The target was a tail assembly chaperone, possibly a single domain of it: MTQATDVVAYTYSAENWTPLGLVEVGIREGWLAPAARDMDAEEVLDQAQHQFGIDRYDEGTFDSGTFPKVIFETDIEPDEQFRNEHGEYVHIN

The starting binder was a nanobody, numbered here sequentially along its chain: DVQLVESGGGLVQPGGSLRLSCAASESISSIAIVAWYRQGPGEQRELVAVIFRNGSIRYADSVKGRFTISRDNAKNMVYLLMSNLRPEDTAVYYCNRGIWGPWGQGTQVTVSS

Folding the sequences together gives this model.
Amino acid sequence: MTQATDVVAYTYSAENWTPLGLVEVGIREGWLAPAARDMDAEEVLDQAQHQFGIDRYDEGTFDSGTFPKVIFETDIEPDEQFRNEHGEYVHIN
Amino acid sequence: DVQLVESGGGLVQPGGSLRLSCAASESISSIAIVAWYRQGPGEQRELVAVIFRNGSIRYADSVKGRFTISRDNAKNMVYLLMSNLRPEDTAVYYCNRGIWGPWGQGTQVTVSS
Repeated sequence: MTQATDVVAYTYSAENWTPLGLVEVGIREGWLAPAARDMDAEEVLDQAQHQFGIDRYDEGTFDSGTFPKVIFETDIEPDEQFRNEHGEYVHIN
Repeated sequence: DVQLVESGGGLVQPGGSLRLSCAASESISSIAIVAWYRQGPGEQRELVAVIFRNGSIRYADSVKGRFTISRDNAKNMVYLLMSNLRPEDTAVYYCNRGIWGPWGQGTQVTVSS
């Protein structure tokens, strides 16, 4: 069960992604190792930011084409779709 | 997986220039990020410059205005042009593309006083 302040999705590379979808695209693009599948996406991104000189908690300093930005549960629209780890568009609600 | 091999290091006088090369074993157009790092004697490895697939570039403050990162997708190369070199730029330089990826042997840059 998610809380209103929970991170529930990510915007990256002109798409919105489920957490598992984001990890898979990072693996496919080569900036994440396959081991990232076994980690929470927030933990993965906390580690990845240091490799690229990104402060992921200061989102005004980068764009979502460079590094993922978070989407909070309170910020999603009821009909909004997200791309999952299988390439399918799904709803989070 | 793509292998990245560093080259182009050498001995240079302060104020000089040197271009490092990062050769990819496969097309780099599919690689989201390529970054240069360096490690001086007794120091931790530090980020120097990064280039992202969308062409965005970031530099460490210590090299801003002196170093230029670029990519040539046709040659599968990423370059680091180092200008106005200082003795404190002496280090082994590495290129890499992600977290947990393997590190190569690097290329030594020595800026002699």

All structures and outcomes below come from computed predictions, not from measurements.

The first round made the binder mutations Ile33→Val and Phe52→Tyr. Ile33, in CDR1, lay against the target's Trp31 and Phe52, while the binder's own Phe52, in CDR2, touched target Phe52 and Thr66. Predicted binding was weaker, and no reliable pose emerged. A shorter side chain or an added hydroxyl may have spoiled the fit against this largely aromatic patch.

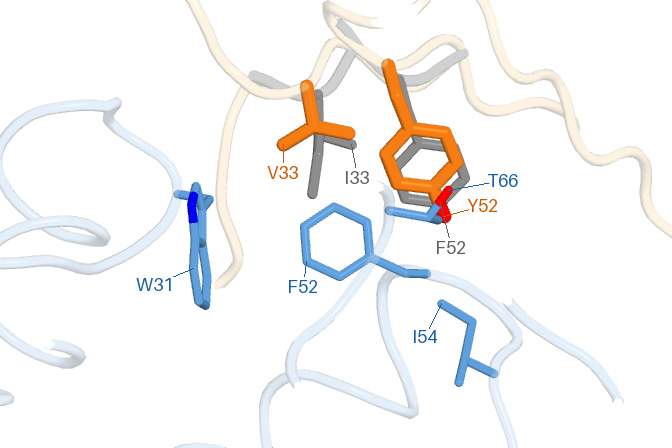
Ile33→Val and Phe52→Tyr near target Trp31, Phe52 and Thr66, with old side chains gray, new ones orange and target residues blue. In every panel, a dashed line is a polar contact in that particular model; the description keeps to bonds found in a majority of the models.

Round two tried Arg53→Lys and Ser56→Phe in CDR2. Arg53 formed a salt bridge with target Glu29, and Ser56 grazed target Asp63 and Thr66. The pair was predicted to be tolerated, with no real gain, and was not kept. Lysine preserved the salt bridge and Phe56 rested on Thr66, suggesting that either positive side chain could serve at 53.

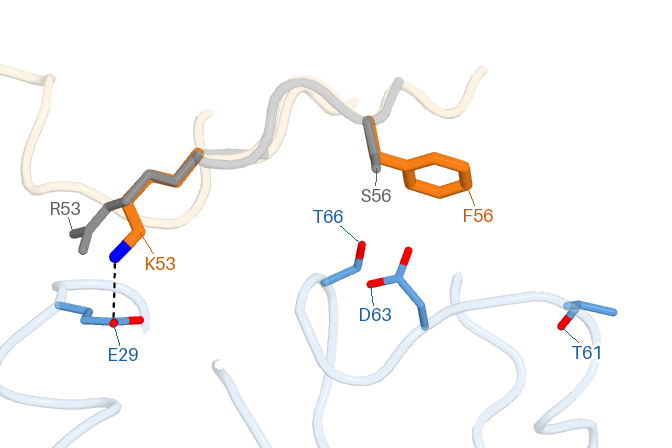
Arg53→Lys and Ser56→Phe with target Glu29, Asp63 and Thr66.

Next came Ala32→Lys and Ile33→Leu, at CDR1 residues that touched target Glu29 and the target's Trp31–Phe52 patch, respectively. The variant ranked lower and could not be placed with confidence. Lysine may have been too long despite the nearby acid, or leucine's different branching may have fitted poorly.

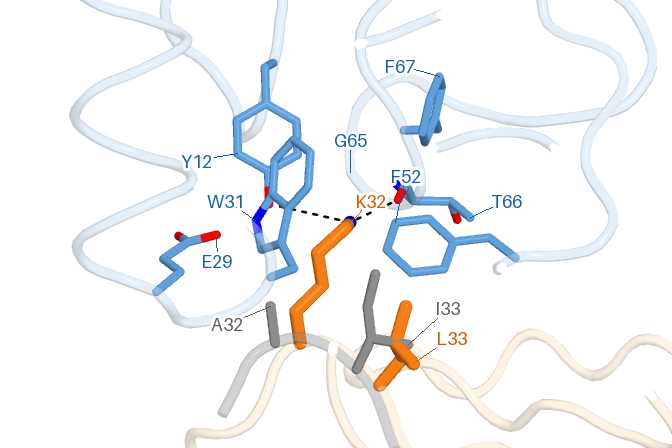
Ala32→Lys and Ile33→Leu beside target Glu29, Trp31 and Phe52.

In round four, Ser30→Leu changed a residue that brushed target Glu29, and Ile33→Asp changed the aromatic patch's partner. The modelled interface deteriorated, leaving the pose uncertain. Burying a carboxylate against aromatic rings seemed the likelier cost.

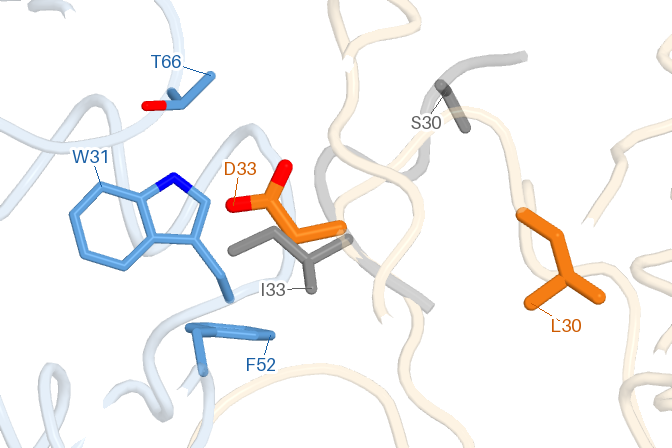
Ser30→Leu and Ile33→Asp, shown with target Trp31, Phe52 and Thr66.

Round five combined Arg58→Phe with Trp100→Ser. Arg58 lay on target Ile54 and hydrogen-bonded to the backbone of target Thr61; Trp100, in CDR3, covered target Leu32, Ala33 and Ala36. The mutations were predicted to destabilize the complex, and no dependable pose was found. Losing either a hydrogen-bond donor or a broad hydrophobic ring could account for this.

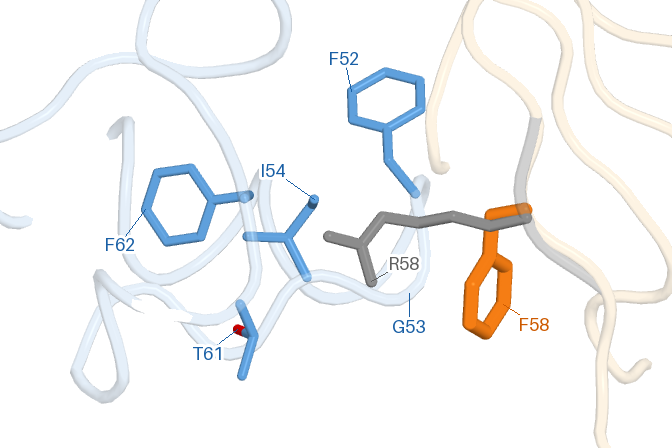
Arg58→Phe near target Ile54 and Thr61, overlaid on the earlier design's pose.

Arg53→Tyr and Asn54→Glu followed, replacing the partner of target Glu29 and a residue that skimmed target Asp63, Gly65 and Thr66. Predicted binding was weaker, with the binder's placement unresolved. The pair removed a positive charge and added a negative one near target acids, a plausible electrostatic penalty.

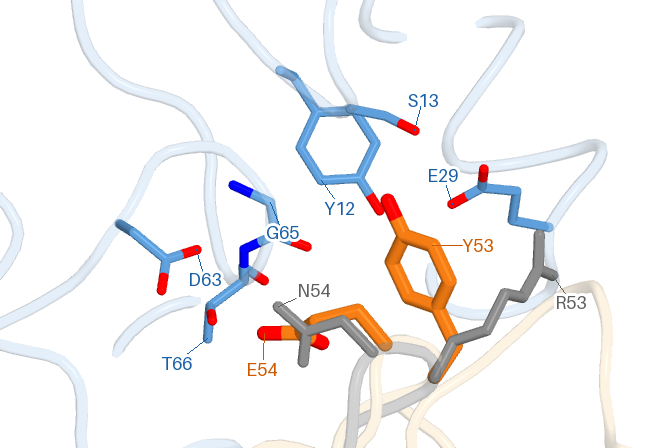
Arg53→Tyr and Asn54→Glu near target Glu29, Asp63 and Thr66, overlaid on the earlier design's pose.

Round seven introduced Ile31→Val and Val50→Ala. Ile31 had no consistent contact with the target, whereas Val50 touched target Phe52. This variant ranked lower and lacked a trustworthy pose. Trimming Val50 may have left a gap beside the ring.

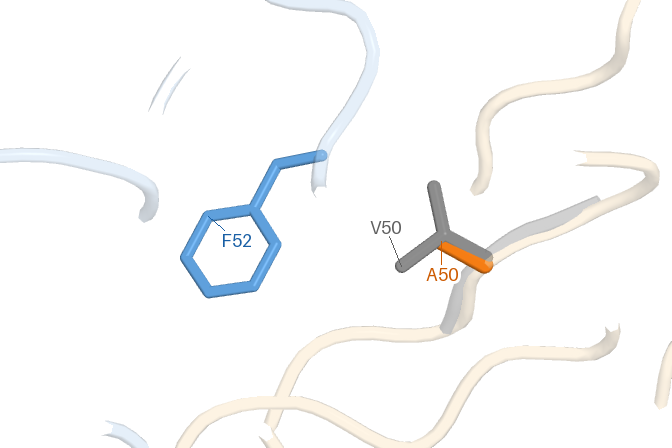
Val50→Ala beside target Phe52.

Round eight paired Ser30→Asp with Ile31→Leu, where the serine had only brushed target Glu29 and the isoleucine had no steady partner. The modelled interface improved, and this became the working design. Both new residues merely grazed Glu29. Elsewhere, binder Tyr37 gained packing on target Gln51 and binder Phe52 on target Ile54, while Ala32, Ile33 and Leu47 lost packing on target Glu29, Trp31 and Phe52, respectively. The binder apparently settled a little differently, but these contacts did not explain the gain.

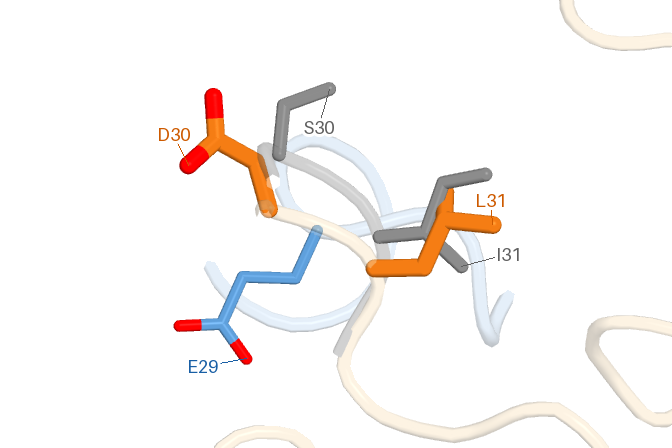
Ser30→Asp and Ile31→Leu next to target Glu29.

On that background, Arg53→Phe and Arg58→Ile replaced the arginines that engaged target Glu29 and target Ile54 and Thr61. Predicted binding was far weaker, and no credible pose remained. Neither hydrophobic replacement could offer a charge or a side-chain hydrogen bond, which probably mattered.

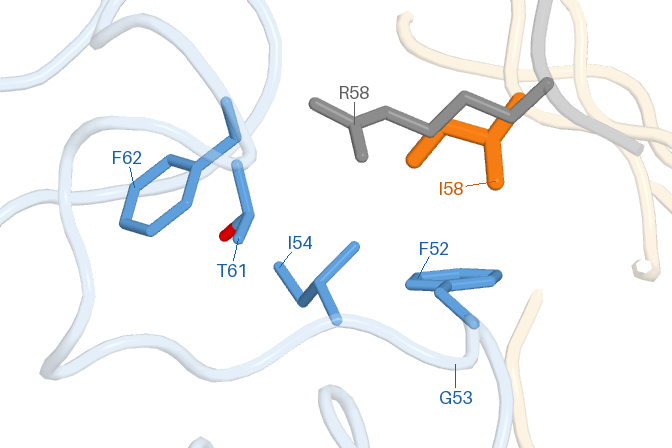
Arg58→Ile with target Gly53, Ile54 and Thr61.

Round ten tested Ala32→Glu and Arg53→Ile. Ala32 now sat against target Trp31, and Arg53 still paired with target Glu29. The combination was predicted to be severely damaging, with no settled binding mode. It removed the salt-bridging charge and put a larger, acidic residue near Glu29, so repulsion and crowding were both possible.

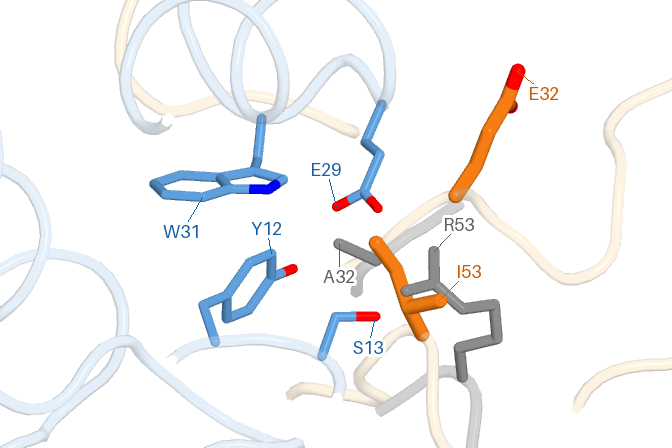
Ala32→Glu and Arg53→Ile around target Glu29 and Trp31.

Ile33→His and Ile99→His came next. Ile33 touched target Phe52, and Ile99, in CDR3, touched target Leu32, Ala48 and Gln51. The variant ranked far lower and yielded no reliable pose. Polar imidazoles may have been poor partners for these mostly nonpolar surfaces.

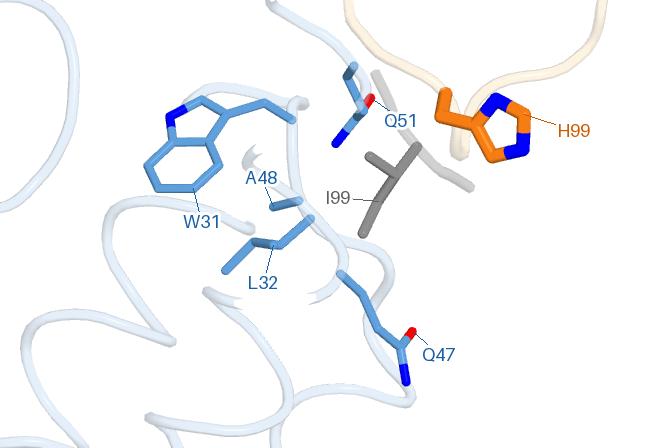
Ile99→His among target Leu32, Ala48 and Gln51.

In round twelve, Ala32→Tyr enlarged the residue against target Trp31, and Arg58→Met replaced the one reaching target Ile54 and Thr61. The modelled interface deteriorated sharply, and the pose became uncertain. Position 32 may have had little room, and methionine, though long and flexible, could not donate arginine's hydrogen bond.

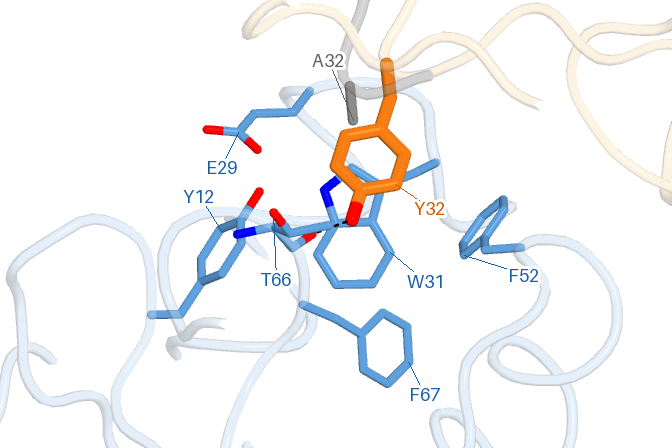
Ala32→Tyr near target Glu29, Trp31 and Phe52.

Round thirteen made Phe52→Met and Arg58→Asn. The binder's phenylalanine had spanned target Phe52, Ile54 and Thr66, with Arg58 also on Ile54 and bonded to the Thr61 backbone. Predicted binding was weaker. Met52 kept target Phe52 and Thr66 but missed Ile54, while Asn58 bonded to the target's Phe52 backbone and touched its Gly53. Binder Val50 gained packing on target Phe52, but binder Tyr37 lost its hydrogen bonding and packing with target Gln51. The new contacts apparently did not repay those losses.

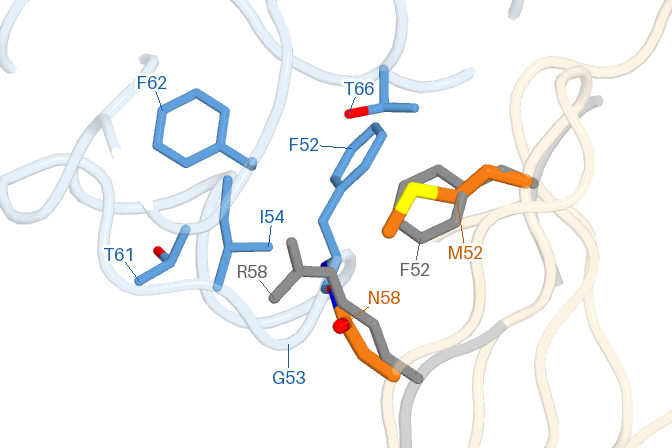
Phe52→Met and Arg58→Asn with target Phe52, Gly53, Ile54 and Thr66.

Phe52→Asn and Ile99→Val then altered the same binder ring and the residue lying on target Leu32, Ala48 and Gln51. They were predicted to destabilize the complex greatly, and the binder found no convincing position. Both reduced hydrophobic surface, probably leaving the interface underpacked.

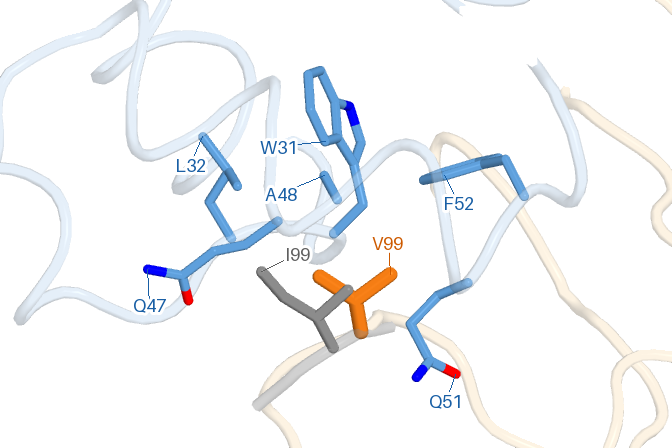
Ile99→Val near target Leu32, Ala48 and Gln51.

Round fifteen brought Ser56→Tyr and Ile99→Tyr. Ser56 made only glancing contact with target Thr66, while Ile99 met target Leu32, Ala48 and Gln51. The pair was predicted to be advantageous and entered the working design. Tyr56 packed against Thr66, and Tyr99 lay over target Leu32 and Ala33. Binder Ala32 gained a backbone-to-backbone hydrogen bond with target Glu29, and Arg53 now also packed on that glutamate, although Arg58 left target Ile54. Broader ring contacts may have seated the loops better, but neither tyrosine was tested alone.

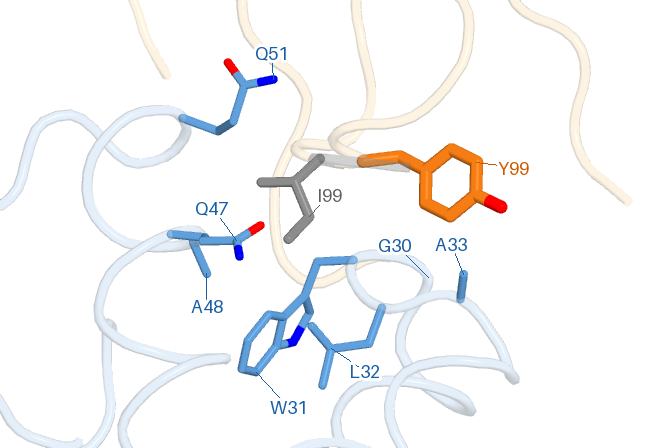
Ile99→Tyr with target Leu32, Ala33, Ala48 and Gln51.

Val50→Ala and Phe52→Tyr were then tried together. Val50 by now only skimmed target Phe52, while the binder's Phe52 still covered target Phe52, Ile54 and Thr66. The variant ranked far lower, without a dependable pose. Each mutation had appeared in an earlier weakened pair, so either a cavity or a poorly accommodated hydroxyl could have been responsible.

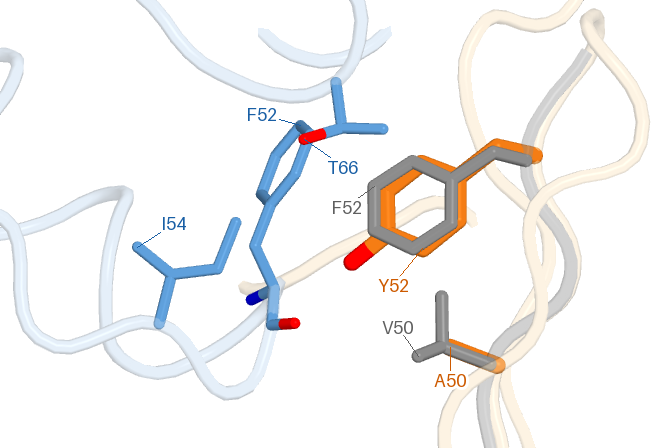
Val50→Ala and Phe52→Tyr near target Phe52, Ile54 and Thr66, overlaid on the earlier design's pose.

Round seventeen combined Arg58→Lys with Gly98→Ile. Arg58 now hydrogen-bonded to the backbone of target Gly53, and Gly98, in CDR3, lightly touched target Trp31 and Gln51. Predicted binding was much weaker, and the pose was unresolved. A branched side chain in place of glycine could have crowded the target or distorted the loop.

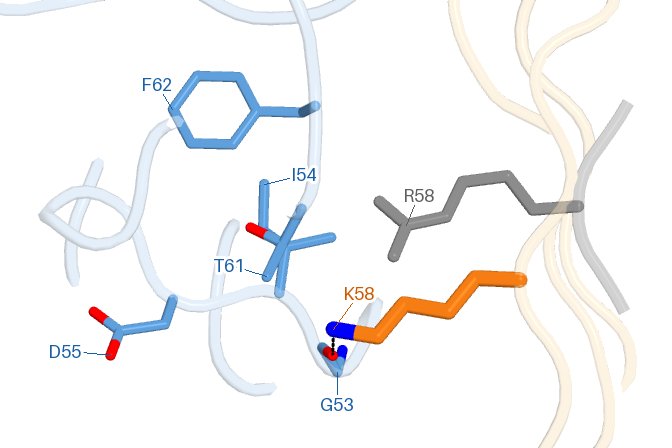
Arg58→Lys beside target Gly53, Ile54 and Thr61.

Round eighteen coupled Asp30→Tyr with Arg58→Lys. Asp30 grazed target Glu29, and Arg58 donated its hydrogen bond to the target's Gly53 backbone. The modelled interface improved, and both mutations were kept. Tyr30 packed against Glu29, plausibly replacing a like-charge encounter with useful contact, while Lys58 retained the backbone bond. Lysine's acceptance here pointed to Gly98→Ile as the likelier cause of the previous round's decline.

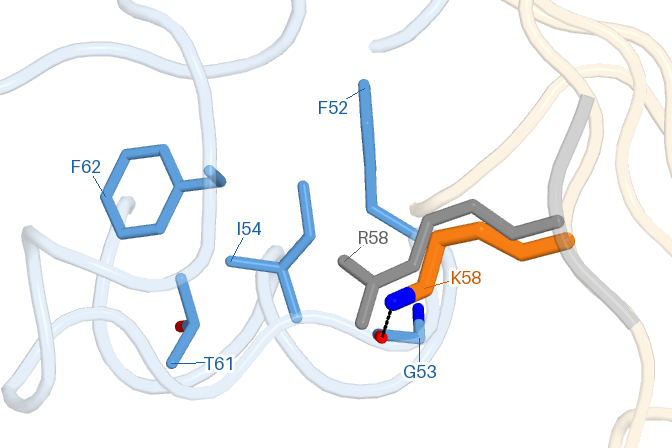
Arg58→Lys with target Phe52, Gly53 and Ile54.

This was the best design overall, ranking far above the start with a confidently predicted interface. It carried Ser30→Tyr (by way of aspartate), Ile31→Leu, Ser56→Tyr, Arg58→Lys and Ile99→Tyr: DVQLVESGGGLVQPGGSLRLSCAASESISYLAIVAWYRQGPGEQRELVAVIFRNGYIKYADSVKGRFTISRDNAKNMVYLLMSNLRPEDTAVYYCNRGYWGPWGQGTQVTVSS

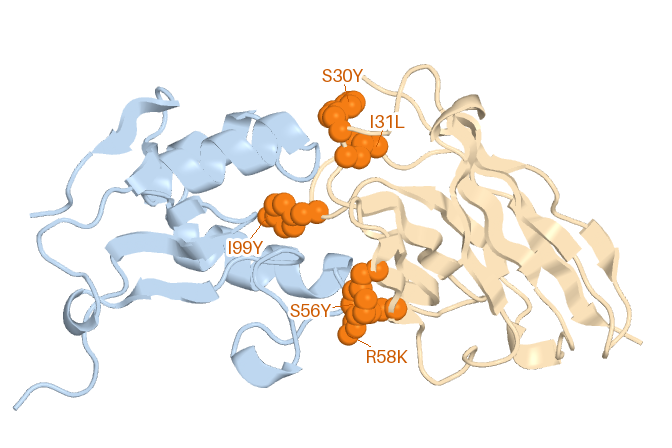
The final complex, with the target pale blue, the binder pale orange and side chains that differ from the start as orange spheres.

Although every mutation was tested in a pair, the predictions favored a consistent pattern. The target's Trp31, Phe52, Ile54 and Thr66 were best met by a close-fitting nonpolar core of binder Ala32, Ile33 and Phe52, with Val50 alongside. Target Glu29 suited a positive side chain at binder position 53, a tyrosine at 30 and a hydrogen bond from the backbone of 32. Binder Tyr37 engaged target Gln51, and a long, positive donor at 58, arginine or lysine, reached the target backbone. In CDR3, Arg97 rested on target Gly30, while Tyr99 and Trp100 together covered target Leu32, Ala33 and Met39.

The predicted gains came with changes around that core, notably tyrosines at binder positions 30, 56 and 99. The predictions argued against enlarging Ala32 or Gly98, shrinking Val50 or Trp100, replacing Ile33 or Phe52 even with close relatives, and giving up the positive charge at 53 or 58.